# Side-chain swaps in a minibinder against an AraC family regulator

The target was an AraC family transcriptional regulator from Anaerolineae.

Target sequence: MAYTCDLVERPTQPTLSIRTSSAVQDLPDVLGQSYGAISQYLAVLGESPAGAPFVGYYNMDMQDLDIEIGFPVSKELSGKGNIQTSEIQGGKFAATLHIGSYGEIESAYDALSRWMNENGHDSIGVSYEIYLNDPTRVQPNELQTKILFPLK

Starting binder: MREMSEERIRAIRSRLDRLERHFREYGQPMIVAIILYKYEYLLESFGSNVDELLERVRRMIERVREQ

None of these binders was made or tested, so every structure and binding effect here is a prediction.

## Design 1: R8→K + A33→L + L42→P

Together, these swaps in helices 1 and 2 lowered predicted affinity. Neither this design nor the starting binder docked reliably, so contacts offered no explanation. Proline may have disrupted helix 2, but its effect was not isolated.

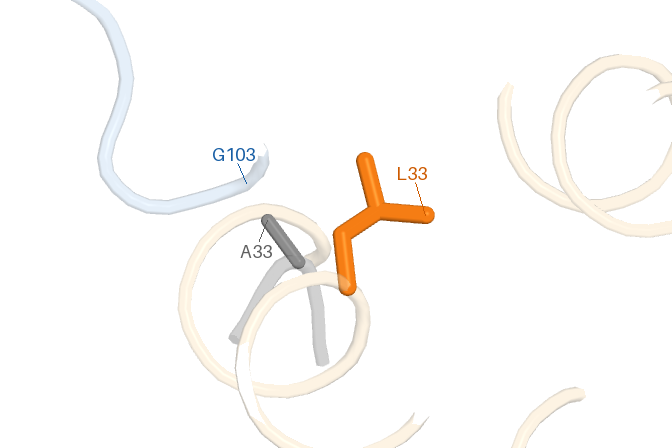
A33→L near target G103, with the old binder overlaid on the new pose; the old side chain is gray, the new one orange and target residues blue. The close-ups each come from a single predicted structure, whose polar contacts are dashed; a bond that most other predictions lack is treated as absent in the text.

## Design 2: Q28→E

With glutamate in the loop after helix 1, the modelled interaction got weaker. The swap added negative charge at nearly constant size, but without a dependable pose the cause stayed unclear.

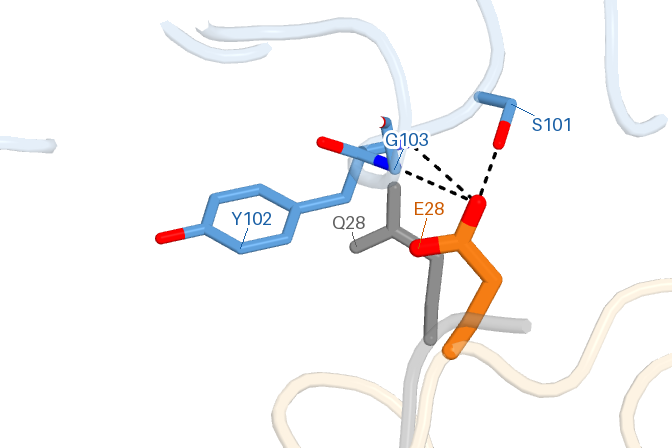
Q28→E near target S101, Y102 and G103, with the old binder overlaid on the new pose.

## Design 3: K38→I

Replacing this helix 2 lysine with hydrophobic isoleucine was predicted to be damaging. Again there was no settled binding mode to interpret, and the starting binder remained the incumbent.

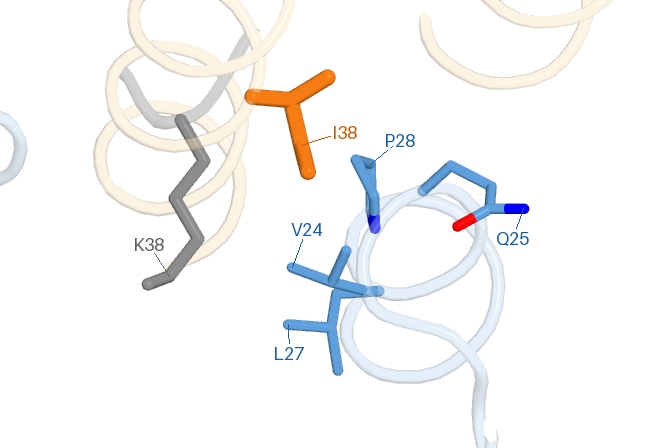
K38→I near target Q25, L27 and P28, with the old binder overlaid on the new pose.

## Design 4: Y41→E

The modelled interface improved with this helix 2 swap, making it the incumbent. The binder now took a defined position, with E41 against target G103. A slimmer, more polar side chain may have suited that loop better than a bulky ring.

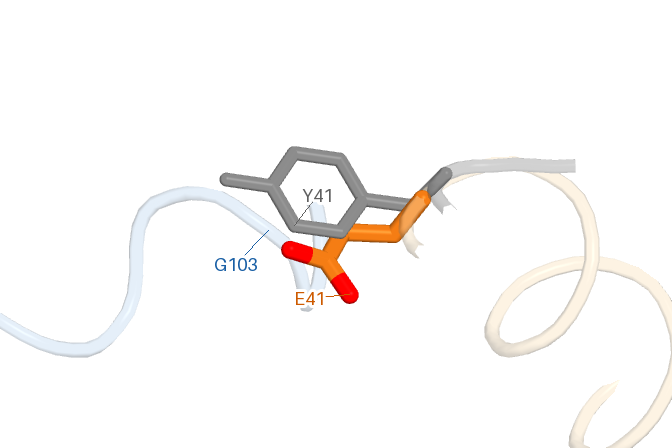
Y41→E beside target G103.

## Design 5: Q28→S

Serine in the binder's loop gave much higher predicted affinity and was carried forward. Binder Q28 had hydrogen-bonded to target S39, whereas S28 had no consistent partner. Elsewhere, binder Y26 gained packing against target G32, and binder K38 against target Y102. The shorter residue probably let both helices settle more closely, outweighing the lost bond.

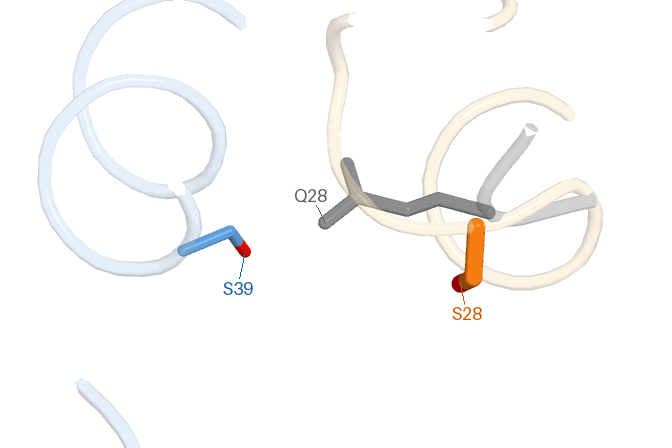
Q28→S beside target S39.

## Design 6: K38→H

Histidine at this helix 2 position made the modelled interaction weaker. Like lysine, it lay against target P28, L31, Y102 and Y131 and hydrogen-bonded to Y131, so the contacts did not explain the drop.

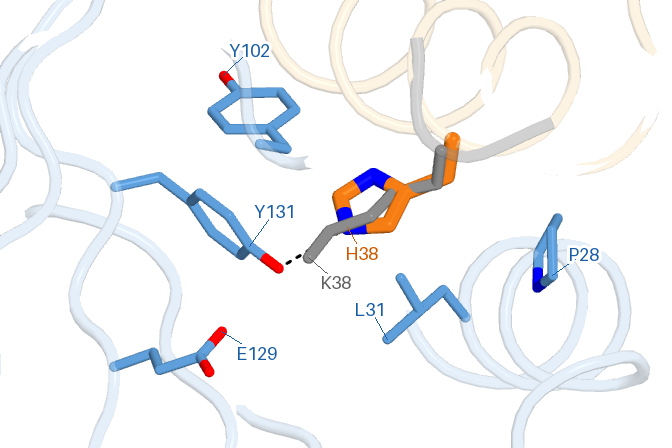
K38→H among target P28, L31, Y102 and Y131.

## Design 7: G27→R

The modelled interface deteriorated when this loop glycine became arginine. Glycine had grazed target S39, while arginine found no lasting contact. Binder R8 gained packing with target Q25, but binder Y26 left target G32. Losing glycine's backbone freedom may have shifted the neighbouring helix.

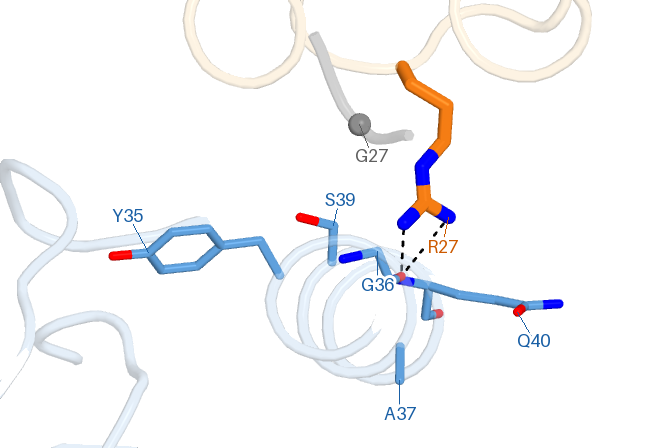
G27→R near target G36, S39 and Q40.

## Design 8: R65→V

Predicted affinity was far lower after this helix 3 swap. Arginine had hydrogen-bonded to the backbone of target P135 and V138 and rested against T136. Valine only brushed target P135 and T136. Its short side chain cannot donate hydrogen bonds, which probably cost the binder its hold on that loop.

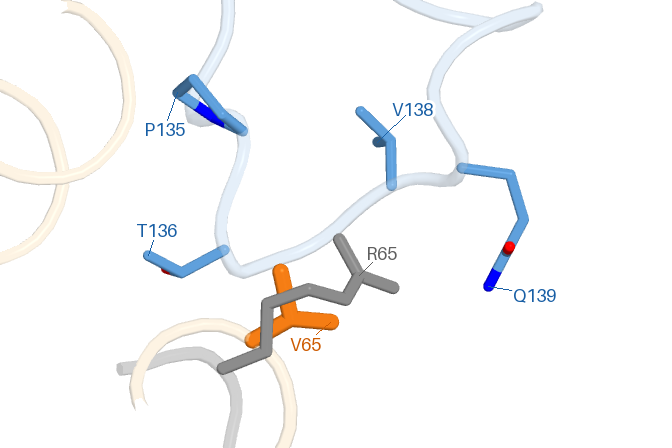
R65→V beside target P135, T136 and V138.

## Design 9: I34→E

This helix 2 swap was predicted to be severely damaging. Isoleucine had nestled against target Y102, Y131 and P135, and the glutamate variant could not be placed reliably. Burying a carboxylate among those rings would likely sacrifice its hydration for little return.

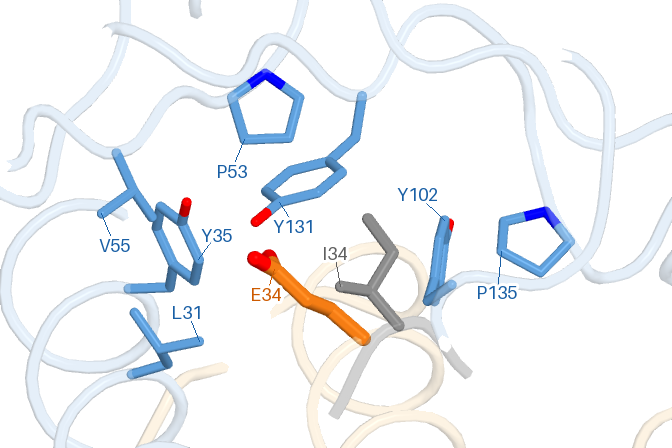
I34→E overlaid on the earlier pose, near target Y102, Y131 and P135.

## Design 10: Y26→E + I31→L + I34→Y

The modelled interaction became much weaker with these swaps across helices 1 and 2. In the incumbent, binder Y26 covered target G32, binder I31 met target Y35, P53 and F71, and binder I34 sat against the target's Y102, Y131 and P135. The variant had no dependable pose. Added charge, altered branching or crowding could each have contributed.

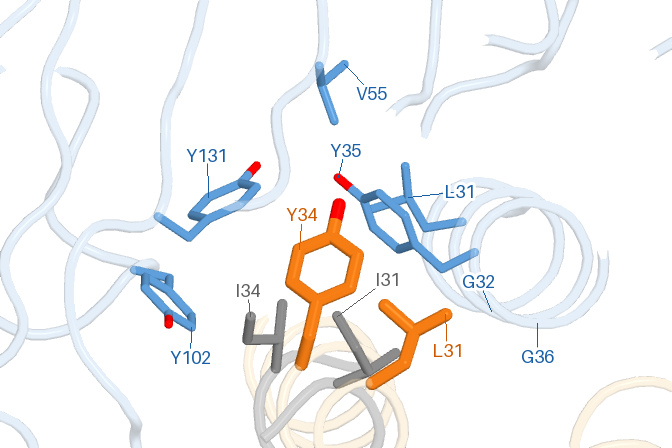
I34→Y and I31→L overlaid on the earlier pose, near target Y35, Y102 and Y131.

## Design 11: K38→E

Reversing this charge sent predicted affinity sharply lower. Lysine had packed between the target's P28/L31 helix and its Y102/Y131 pair, whereas the glutamate variant lost its defined pose. An acid probably suited these largely nonpolar surroundings poorly, and nearby target E129 may have repelled it.

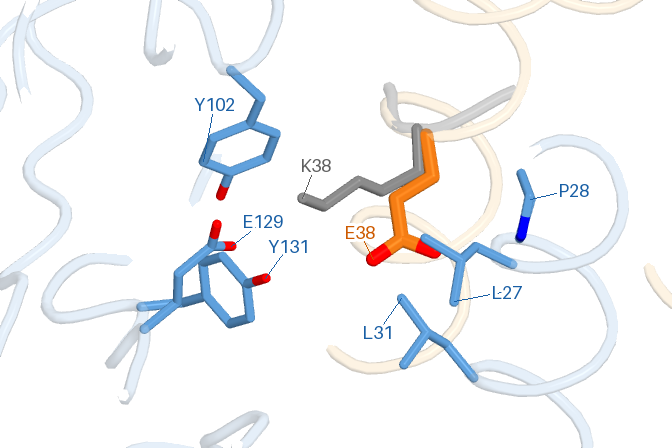
K38→E overlaid on the earlier pose, near target L31, Y102, E129 and Y131.

## Design 12: R8→K + M30→R + K38→H

This combination made the modelled interaction stronger and became the incumbent. On helix 1, K8 kept arginine's salt bridge to target D26 and added one to D29. On helix 2, M30 had packed against target P53, N133 and D134, while R30 kept the D134 contact and hydrogen-bonded to the backbone of target Y131 and L132. Binder H38 retained lysine's partners.

Binder R15 also gained packing with target Q33, and binder Y26 a backbone hydrogen bond to target S39. Since K38→H alone had been unfavorable, the benefit plausibly came from one or both of the other swaps.

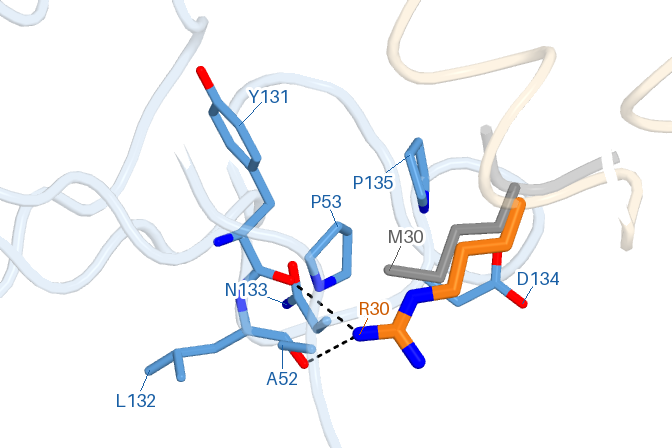
M30→R near target P53, Y131, L132 and D134.

## Design 13: Y26→L

Leucine at the end of helix 1 lowered predicted affinity. Tyrosine had lain over target G32 and G36, with a backbone hydrogen bond to S39, but leucine held no steady contact. Glycines leave a flat patch on a helix, which a broad ring probably covered better.

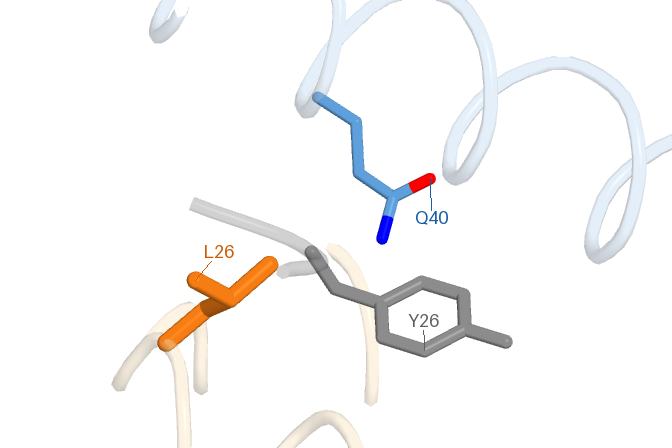
Y26→L near target Q40, with the old binder overlaid on the new pose.

## Design 14: R30→Q + I34→L + R65→Y

The modelled interface deteriorated badly under these swaps in helices 2 and 3, and no reliable pose remained. They removed two arginines that had bonded to target backbone and reshaped the side chain facing target Y102, Y131 and P135. The damage could not be assigned to any single swap.

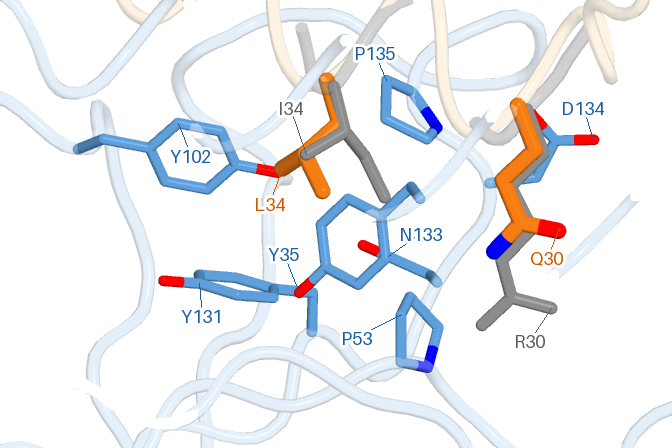
R30→Q and I34→L near target Y102, Y131, D134 and P135.

## Design 15: K8→R + I35→V + H38→L

This set was predicted to be highly damaging, leaving the binder's placement uncertain. Binder K8 had paired with target D26 and D29, binder I35 had touched target G32, and binder H38 had hydrogen-bonded to target Y131. Earlier incumbents had docked with R8, so the smaller valine or leucine's lack of a polar group seemed likelier causes, though neither was isolated.

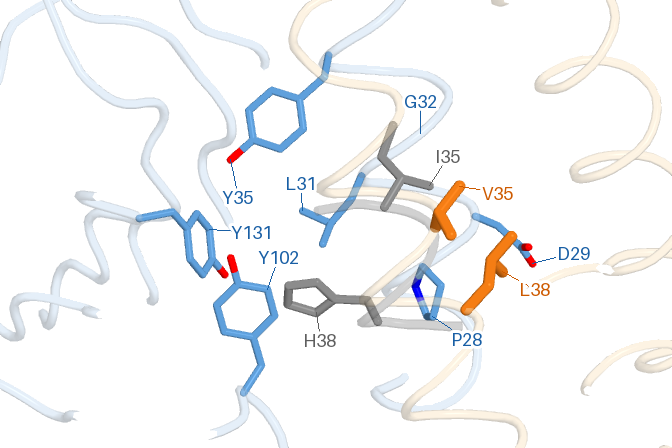
H38→L and I35→V overlaid on the earlier pose, near target P28, G32, Y102 and Y131.

## Design 16: S28→E

With the loop serine changed to glutamate, the modelled interaction got weaker. Binder E28 only skimmed target S39. Binder I35 gained contact with target L31, but binder Y26 lost its packing against target G36 and its backbone bond to target S39. As with glutamine, a longer residue here seemed to hinder its neighbour's fit.

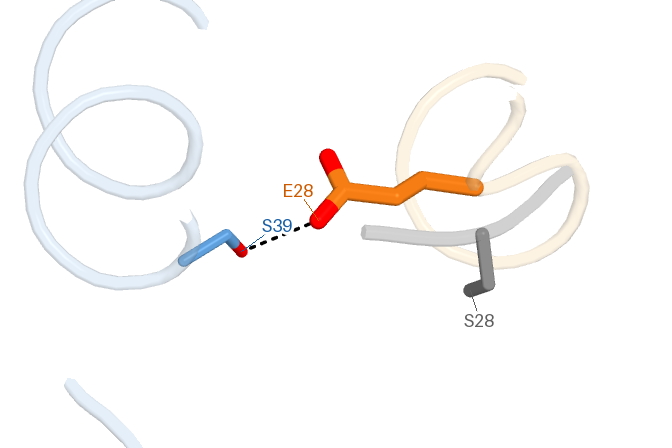
S28→E beside target S39.

## Design 17: A11→R + S45→Q + E52→P

Predicted affinity was higher with these swaps, one in each helix, and all were kept. Binder A11 had lacked a steady partner, whereas R11 formed salt bridges with target D26 and D29. Binder K8 gained a hydrogen bond to the backbone of target Q25, while binder R15 lost contact with target D29. Binder positions 45 and 52 made no consistent target contact before or after, so R11 was the likeliest contributor, although it was never tried alone.

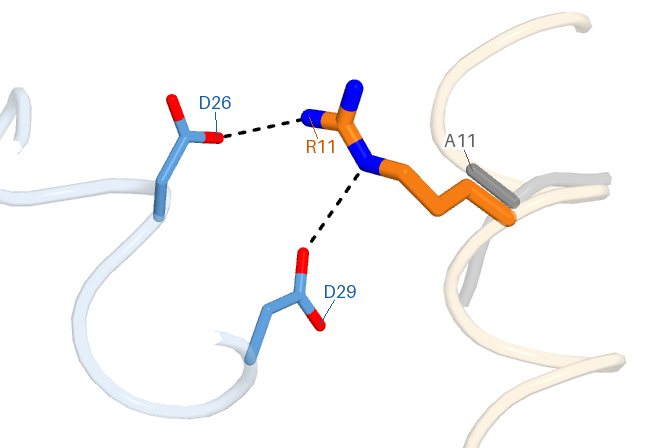
A11→R beside target D26 and D29.

## What this target wants from a binder

Design 17 was the best overall, with a confidently modelled interface and far higher predicted affinity than the start. It carried R8→K + A11→R + Q28→S + M30→R + K38→H + Y41→E + S45→Q + E52→P.

Final binder: MREMSEEKIRRIRSRLDRLERHFREYGSPRIVAIILYHYEELLEQFGSNVDPLLERVRRMIERVREQ

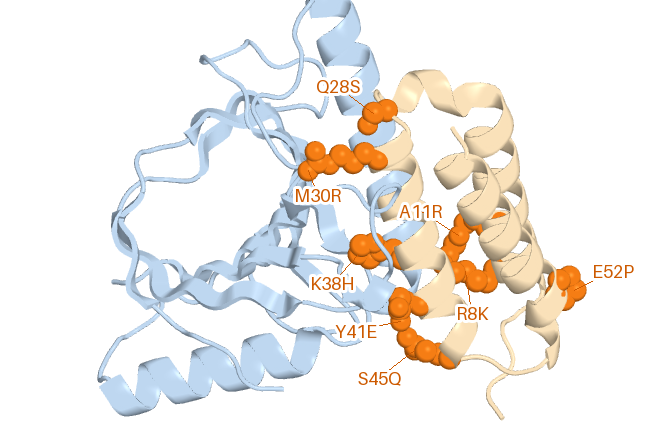
The final complex, with the target pale blue, the binder pale orange and side chains that differ from the start as orange spheres.

The predictions favored a hydrophobic centre on helix 2: binder I31 against target Y35, P53 and F71, and binder I34 against target Y102, Y131 and P135. At binder position 38 they favored a residue able to both pack and hydrogen-bond to target Y131, with lysine ahead of histidine in the direct comparison. Glutamate outdid tyrosine at binder position 41.

Around that centre, the favored designs placed basic residues at binder positions 8 and 11, facing target D26 and D29, and arginines at 30 and 65, reaching target backbone. Of these, only R65 was probed alone. The models also preferred a ring at binder position 26 over target G32 and G36, followed by small loop residues at 27 and 28.

The predictions argued against acids at binder positions 34 and 38, long side chains in the 27–28 loop, and trading Y26 or R65 for a smaller aliphatic residue.